# Fitting an antibody to a heavy-metal-associated domain protein

The surface this antibody covered was mostly loop: an aspartate-rich stretch with a lysine and a proline close by, a patch of small residues, and part of the charged C-terminal end. It belonged to a heavy-metal-associated domain-containing protein from Bacteroidota.

Target sequence: MRSVKKSATMAIAIVTFLAFTAFTNYKTETVKIQTSAVCGSCESTLKTALSKVDGIKSVSLNVDNAVLTVKYDSKQADTDKIRKAISLAGYDADDVKADPTAYENLHSCCKKDAVH

The binder was an antibody Fv with a heavy chain (HC) and a light chain (LC).

Starting design: VH: QVQLTESGPGLVAPSQSLSITCTVSGFSLTSVDIHWVRQPPGKGLEWLVVITFRGTPFYNSALKSRLSISKDNSKSQVFLKMNSLQTDDTAMYYCARLDADNYWGQGTTLTVSS VL: DIELTQSPATLSVTPGDSVSLSCRASQSIGERLHWYQQKSHESPRLLIKYANELESGIPSRFSGSGSGTDFTLSINSVETEDFGMYFCQQDYRYPSTFGGGTKLEIK

Here is the predicted structure of the unmutated complex.
């Protein structure tokens, strides 16, 4: 009775350990992407656009140099998906050019030739 | 009036370096990307390089070890350099705006010959 | 890099014919495909931007279609001034690239 209980406890712990190690290999990665953002309101637009991409953990824009820092789950997203989402929001993303319709729909203060 | 004008050496010996200047007017270099494109005699267009409005360069992958680009926003000038010139670098060289507003310079001819 | 393949290399036609020129991208570029005309000793001239938008001042006999990887420039009733070289260009992603060109020549 007690010997069977101790063996069952060790077997349950081993099964739980194996099940835990088999569950996932989550990898949170960070990428810095040079954008064409020119003003602080661009961060809200970019956060909204990236919130629609599965696996995005955080989004932060440095307005001074327009660099977007994105933390993401590398099993759900990759840098190409992130650059494409930025492009579809109307901004250049490193070597990927902005979607032209989305760019034209930006507020005038967010366009490359904005006068402030 | 938007205008782009290329200025270069015309004739250069093999193994030398090319320096070409694009002088722009009617717009600010801080608002647009500037591209360089070349065309060998009787051949097609070859995109070389862009410098973005923020100053970031992107190069033709086959040529990037020989190319560099820079700009001086206050002088309205973009500078193209190409090292280790060979005879097949002989071409018309254009600077251009290639976004929704499309403008080309008239080009400057480079001949690489001994 | 994104390759653009233009076909045919040469297209011989009589004025009044209607023609189509093909450009194929090696990967999807959305609608970021632009068409240029180049006549002898001239800078390239933009005809069509973003696959199907006619540039200001370009005759309406020119039109563009396609998206993704397959694009077409159409000229309805070719005129004598239309003979020359035609290039496609993508700017979806740097490095930007040009197709090899199609020569439109008189038959």
């Amino acid at each position: 009775m007690r010997s069977v209980k101790k063996s069952a406890t060790m077997a349950i712990a081993i099964v739980t350990f194996l099940a835990f190690t088999a569950f996932t290999n989550y990898k949170t990665e960070t990428v810095k992407i040079q954008t064409s953002a020119v003003c602080g309101s661009c961060e809200s637009t970019l956060k909204t656009a990236l919130s629609k991409v599965d696996g995005i953990k955080s989004v932060s824009l440095n307005v001074d140099n327009a660099v977007l820092t994105v933390k993401y789950d590398s099993k759900q997203a990759d840098t190409d998906k992130i650059r494409k989402a930025i492009s579809l929001a109307g901004y250049d993303a490193d070597d990927v050019k902005a979607d032209p319709t989305a760019y034209e729909n930006l507020h005038s203060c967010c366009k490359k030739d904005a006068v402030h | 009036q938007v205008q782009l004008t290329e200025s270069g050496p015309g004739l250069v010996a093999p193994s030398q370096s090319l320096s070409i200047t694009c002088t722009v007017s009617g717009f600010s270099l801080t608002s647009v990307d500037i591209h360089w494109v070349r065309q060998p005699p009787g051949k097609g267009l070859e995109w070389l390089v862009v410098i973005t409005f923020r100053g970031t360069p992107f190069y033709n992958s086959a040529l990037k070890s020989r190319l560099s680009i820079s700009k001086d926003n206050s002088k309205s000038q973009v500078f193209l350099k190409m090292n280790s010139l060979q005879t097949d670098d002989t071409a018309m060289y254009y600077c251009a705006r290639l976004d929704a507003d499309n403008y080309w310079g008239q080009g400057t001819t480079l001949t690489v010959s001994s | 890099d994104i390759e653009l393949t233009q076909s045919p290399a040469t297209l011989s036609v009589t004025p009044g014919d209607s023609v189509s020129l093909s450009c194929r991208a090696s990967q999807s570029i959305g609608e970021r495909l632009h068409w240029y005309q180049q006549k002898s000793h001239e800078s390239p001239r933009l005809l069509i931007k973003y696959a199907n938008e006619l540039e200001s001042g370009i005759p309406s006999r020119f039109s563009g279609s396609g998206s993704g990887t397959d694009f077409t420039l159409s000229i309805n009733s070719v005129e004598t001034e239309d003979f020359g070289m035609y290039f496609c260009q993508q700017d979806y992603r740097y490095p930007s690239t040009f197709g090899g060109g199609t020569k439109l020549e008189i038959k």

Every structure and binding outcome here was computed, and none was measured. Numbering runs sequentially along each chain, and residues without an HC or LC label belong to the target. Each trial was compared with the parent, the best design up to that point.

## Trial 1: HC phenylalanine 58 to glycine

With glycine at HC position 58, the binder's predicted hold loosened sharply. HC Phe58 had rested against the target's Asp94 and Asp95, and the variant could not be placed reliably. Glycine removes the ring and frees the backbone, either of which could have hurt. The parent stayed.

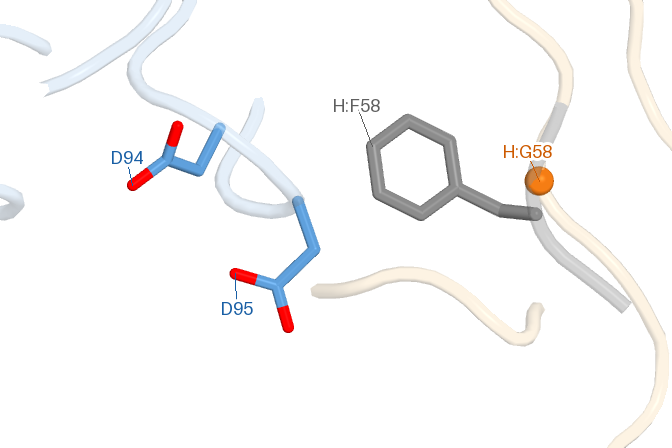
HC phenylalanine 58 to glycine, with the old side chain in gray, the new residue in orange and target Asp94 and Asp95 in blue. Dashes in these pictures mark polar contacts in a single prediction; a bond that most other predictions lack is treated as absent in the text.

## Trial 2: HC phenylalanine 53 to leucine, LC tyrosine 50 to asparagine, LC tyrosine 94 to phenylalanine

Predicted binding, given these three mutations, dropped steeply. HC Phe53 had touched Ser36 and Lys112, whereas leucine found no stable partner, and the binder shifted. LC Asn50 still met Pro100, and LC Phe94 kept the backbone hydrogen bond to Asp95. The lost HC ring was a plausible but unproven cause, and the set was discarded.

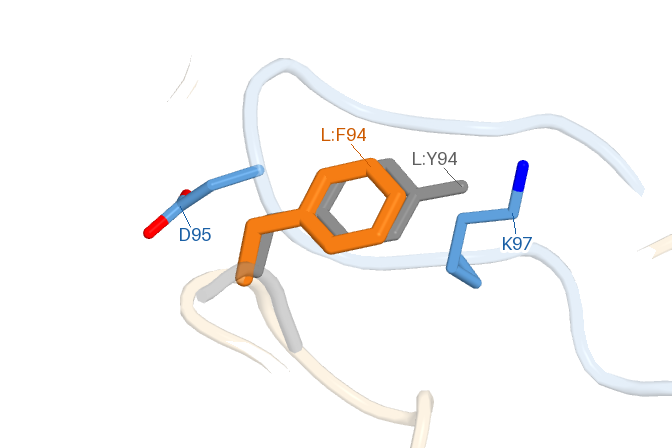
LC tyrosine 94 to phenylalanine beside target Asp95 and Lys97.

## Trial 3: HC arginine 54 to lysine, HC aspartate 99 to methionine, LC tyrosine 50 to phenylalanine

The bottom line on this trio was much poorer predicted binding. HC Arg54 had hydrogen-bonded to the Ala37 backbone and leaned on Ala66, LC Tyr50 had met Pro100, and HC Asp99 had lacked a lasting contact. Lysine keeps arginine's charge without its branched hydrogen-bonding tip, but the rejected variant's placement was too uncertain to assign blame.

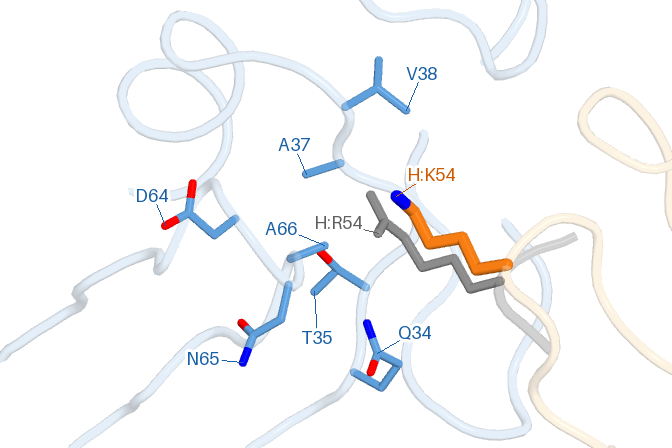
HC arginine 54 to lysine, laid onto the parent's pose near target Gln34, Ala37 and Ala66.

## Trial 4: HC aspartate 33 to leucine, LC tyrosine 50 to leucine

Once both leucines were present, the modelled grip became far looser. HC Asp33 had formed a salt bridge with Lys97, despite sitting near the like-charged Asp92. The variant bound in a different pose, with HC Leu33 bonded backbone to backbone with Asp64 and LC Leu50 off Pro100. Either loss may have unseated the binder, and neither mutation was kept.

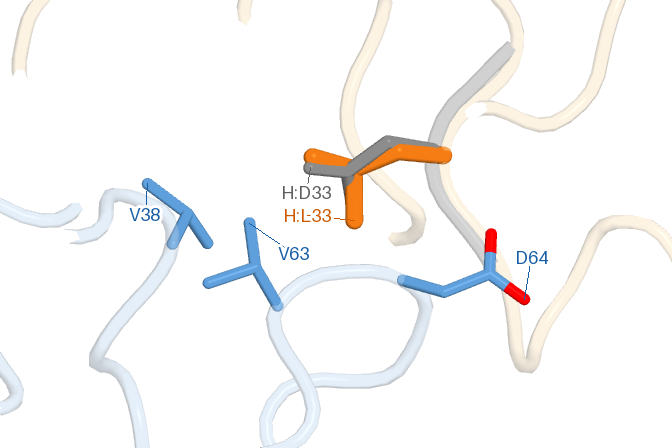
HC aspartate 33 to leucine near target Val38, Val63 and Asp64, with the parent laid onto the new pose.

## Trial 5: HC leucine 98 to glycine, HC aspartate 101 to leucine, LC arginine 32 to methionine

Computed binding fell heavily with these changes. LC Arg32 had lain against Lys97 and hydrogen-bonded to the Ala98 backbone, and the variant found no dependable arrangement. Neither HC residue had steadily touched the target, though they may have supported the shape of their own loop. The parent remained.

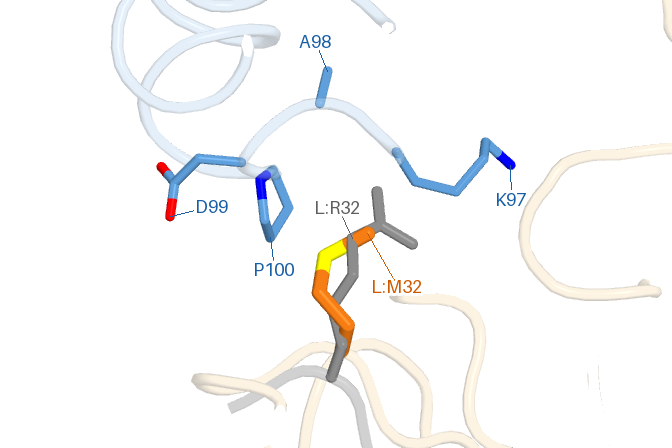
LC arginine 32 to methionine beside target Lys97, Ala98 and Pro100.

## Trial 6: LC glycine 30 to aspartate

The verdict on aspartate at LC position 30 was improved predicted binding. Glycine, in the first LC binding loop, had offered no lasting contact, while aspartate formed a salt bridge with Lys84. That pairing of opposite charges probably explained the gain, and the variant became the parent.

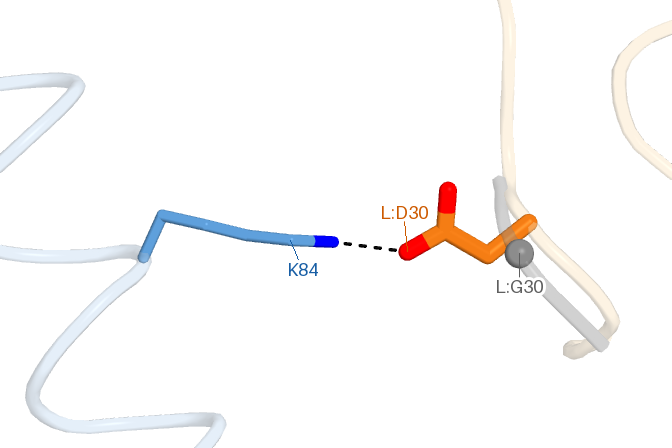
LC glycine 30 to aspartate beside target Lys84.

## Trial 7: HC threonine 30 to valine, HC threonine 56 to isoleucine

With both threonines replaced, the predicted hold tightened. HC Thr30 had only grazed Lys112, while valine settled against Val115. HC Ile56 reached Gln34, where threonine had had no regular partner.

Elsewhere, HC Asp33 gained a salt bridge to Lys112 and HC Phe53 met Val115, although LC Tyr94 lost a hydrogen bond to Lys97. Added nonpolar contact likely helped, but neither mutation could be credited alone. Both were carried forward.

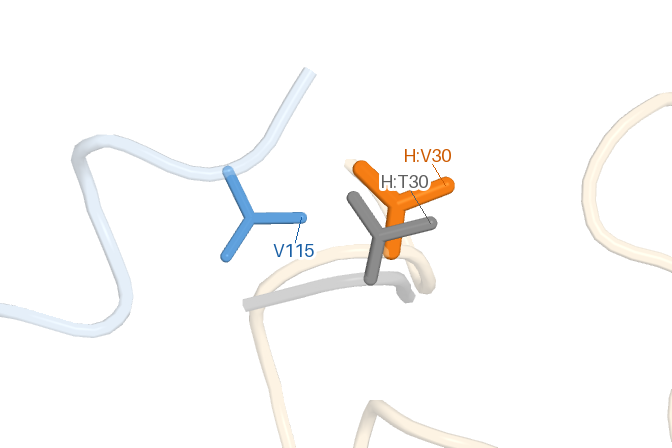
HC threonine 30 to valine beside target Val115.

## Trial 8: LC arginine 32 to methionine, LC aspartate 91 to glycine

Modelled binding, given this pair, stayed about level. LC Met32 traded arginine's contacts with Lys97 and Ala98 for Pro100, and LC position 91 only brushed Lys97 before and after. Salt bridges from HC Asp33 to Lys112 and LC Arg93 to Asp80 disappeared, as did a like-charge approach between LC Arg93 and the target's Arg83. The effects may have cancelled, and the parent was retained.

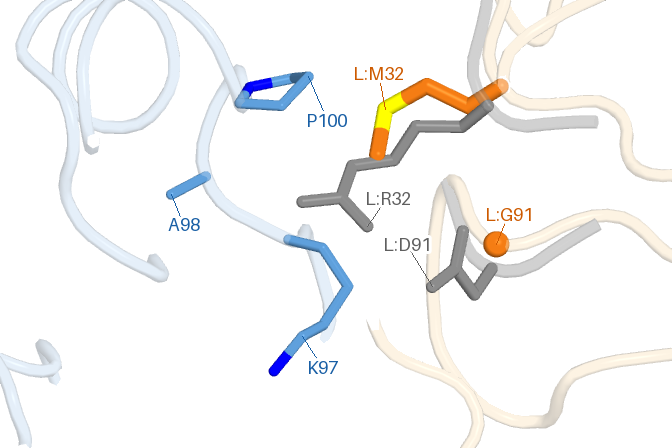
LC arginine 32 to methionine and LC aspartate 91 to glycine near target Lys97, Ala98 and Pro100.

## Trial 9: HC serine 31 to glutamine, LC arginine 32 to methionine, LC glutamate 53 to lysine

The upshot of these mutations was better predicted binding. HC Ser31 had skimmed Lys112, Asp113 and Val115. The longer glutamine nestled against them and hydrogen-bonded to the backbones of Asp113 and Val115, a job well suited to an amide.

LC Met32 again moved to Pro100, LC position 53 remained without a firm contact, and LC Tyr94 regained its hydrogen bond to Lys97. Glutamine offered the most visible explanation but was not tested alone. All three mutations entered the parent.

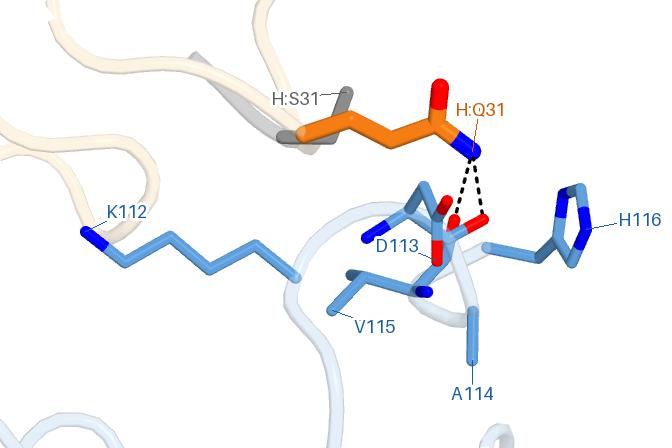
HC serine 31 to glutamine beside target Lys112, Asp113 and Val115.

## Trial 10: HC isoleucine 56 to phenylalanine

With phenylalanine at HC position 56, the expected hold was essentially unchanged. Both side chains lay against Gln34, suggesting that a ring added little to what isoleucine already supplied. Isoleucine stayed.

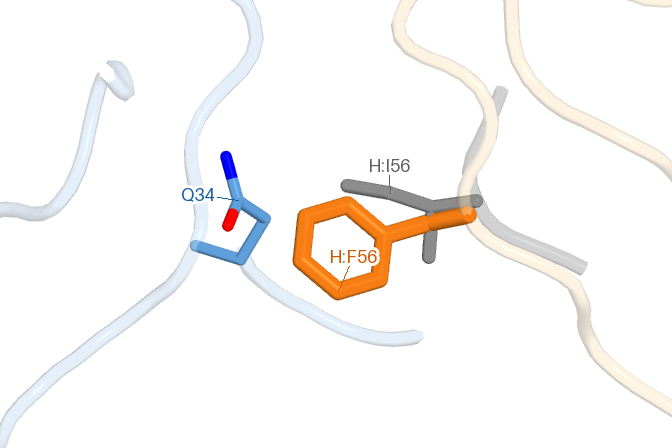
HC isoleucine 56 to phenylalanine beside target Gln34.

## Trial 11: HC valine 30 to glutamine, HC arginine 54 to asparagine, LC aspartate 30 to glutamine

Predicted binding plunged with these three amides. HC Val30's fit against Val115, HC Arg54's bond to the Ala37 backbone and LC Asp30's salt bridge to Lys84 all gave way to glancing contacts. Losses of nonpolar surface, reach and charge may each have contributed, and none of the mutations was adopted.

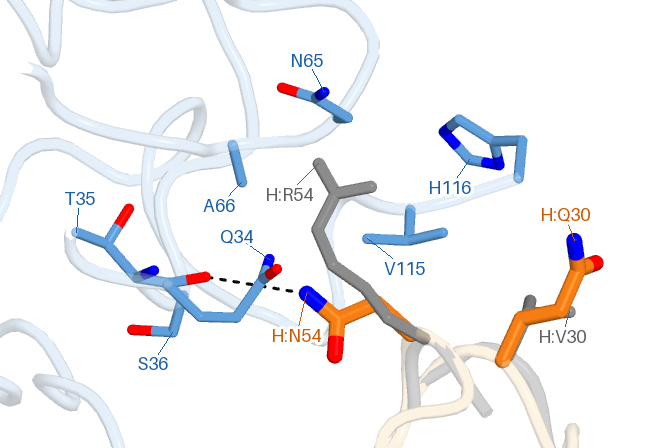
HC arginine 54 to asparagine and HC valine 30 to glutamine near target Gln34, Ser36, Ala66 and Val115.

## Trial 12: LC tyrosine 94 to methionine

The bottom line on methionine here was poorer computed binding. It preserved the backbone bond to Asp95 and still lay against Asp95 and Lys97, but tyrosine's hydrogen bond to Lys97 vanished, and LC Arg93 lost touch with Val96. The hydroxyl-bearing ring apparently offered more than bulk, and tyrosine was kept.

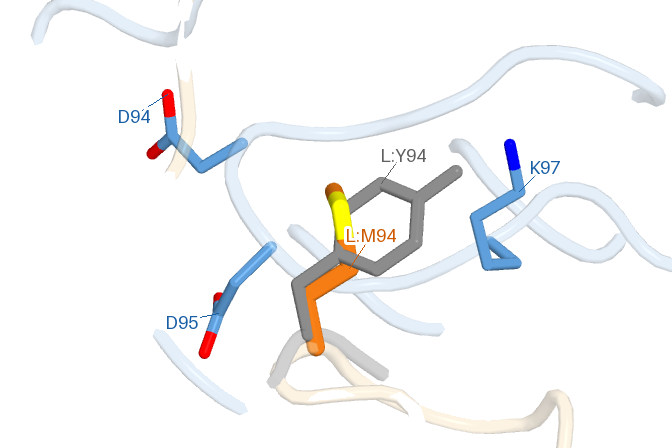
LC tyrosine 94 to methionine beside target Asp94, Asp95 and Lys97.

## Trial 13: HC aspartate 33 to valine, HC phenylalanine 58 to glycine, LC aspartate 30 to valine

When these mutations were present, the modelled hold weakened greatly. They removed the charges paired with Lys112 and Lys84 and the ring covering Asp94 and Asp95, leaving no trustworthy placement. The glycine had already been damaging alone, so the valines' share was unclear. The parent stood.

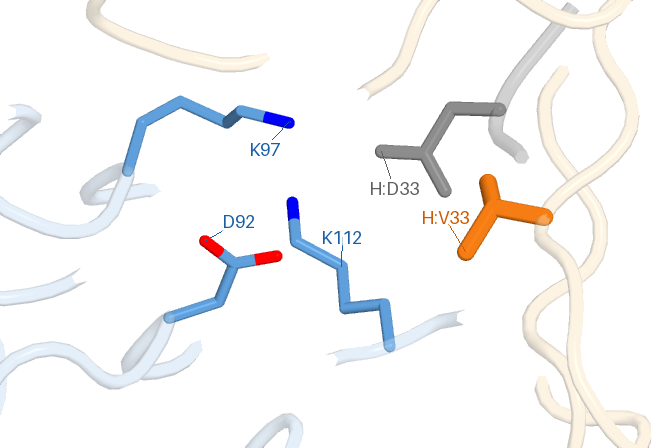
HC aspartate 33 to valine near target Asp92, Lys97 and Lys112.

## Trial 14: HC phenylalanine 53 to tryptophan, LC tyrosine 50 to leucine

Expected binding, given these two mutations, dropped. HC Trp53 touched Ser36, Val38, Lys112 and Val115 as phenylalanine had, and LC Leu50 still met Pro100, so the direct contacts did not explain the decline.

Indirect effects may have mattered: LC Glu31 came near the target's like-charged Asp99, HC Asp33 lost both its Lys112 bridge and its unfavorable closeness to Asp92, and LC Tyr94 stopped resting against Asp95. The pair was set aside.

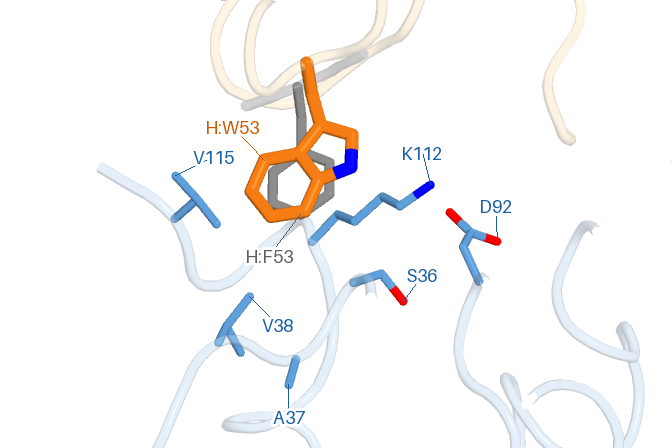
HC phenylalanine 53 to tryptophan among target Ser36, Val38, Lys112 and Val115.

## Trial 15: LC aspartate 91 to glycine

On balance, this glycine left predicted binding about the same. In this parent, LC Asp91 formed a salt bridge with Lys97, which glycine hardly reached. HC Asp33's bridge to Lys112 also went. Such pairs may barely repay the cost of pulling charges out of water. The aspartate stayed.

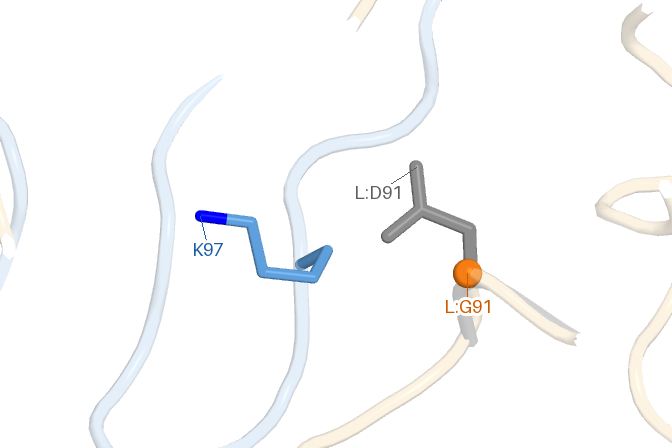
LC aspartate 91 to glycine beside target Lys97.

## Trial 16: LC tyrosine 92 to phenylalanine, LC arginine 93 to alanine, LC tyrosine 94 to leucine

With this stretch of the third LC binding loop rewritten, the predicted grip loosened drastically. LC Tyr92 and LC Tyr94 had paired with the backbones of Lys97 and Asp95, and the variant had no convincing placement. Losing LC Arg93's salt bridge to Asp95 and LC Tyr94's hydrogen bond to Lys97 may have undermined that pairing. The mutations were not kept.

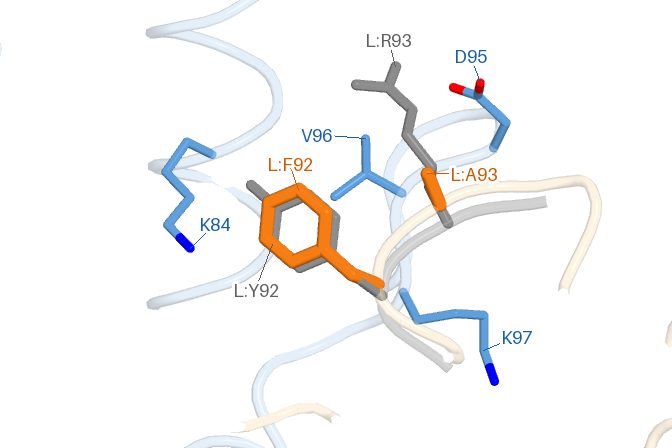
LC tyrosine 92 to phenylalanine and LC arginine 93 to alanine, laid onto the parent's pose near target Asp95, Val96 and Lys97.

## The final design

The best design came from trial 9 and was predicted to bind far better than the start. It carried HC Val30, HC Gln31 and HC Ile56, together with LC Asp30, LC Met32 and LC Lys53.

Final sequence: VH: QVQLTESGPGLVAPSQSLSITCTVSGFSLVQVDIHWVRQPPGKGLEWLVVITFRGIPFYNSALKSRLSISKDNSKSQVFLKMNSLQTDDTAMYYCARLDADNYWGQGTTLTVSS VL: DIELTQSPATLSVTPGDSVSLSCRASQSIDEMLHWYQQKSHESPRLLIKYANKLESGIPSRFSGSGSGTDFTLSINSVETEDFGMYFCQQDYRYPSTFGGGTKLEIK

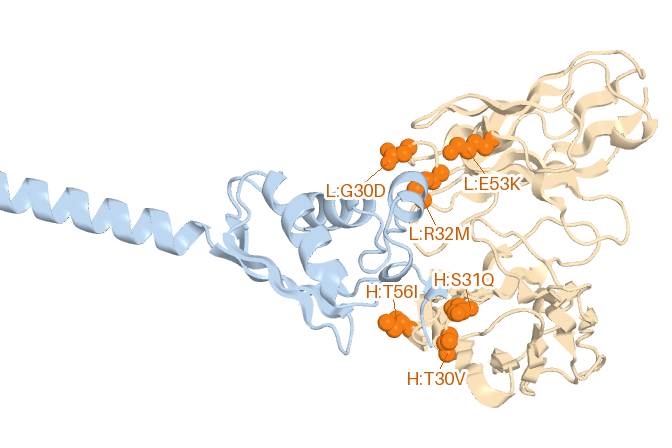
The final complex, with the target in pale blue, the binder in pale orange and side chains that differ from the start as orange spheres.

## What this target wants from a binder

Along the target's Asp94 to Lys97 loop, the predictions favored a phenylalanine ring at HC 58 and the tyrosine, arginine, tyrosine run at LC 92 to 94, which combined backbone pairing with complementary side chains. They also favored a negative charge at LC 30, facing Lys84, the only gain traced to a single mutation.

Combined mutations pointed to a small nonpolar residue at HC 30 against Val115, glutamine at HC 31 for the nearby backbone, phenylalanine at HC 53, arginine at HC 54 reaching Ala37, and a hydrophobic residue at HC 56, where isoleucine and phenylalanine served about equally.

The predictions argued against glycine at HC 58 and methionine at LC 94. Replacing HC Asp33 or LC Tyr50 always accompanied a loss, though neither was changed alone. Salt bridges deserved individual judgment: adding one to Lys84 improved modelled binding, while removing the one from LC Asp91 to Lys97 made little difference.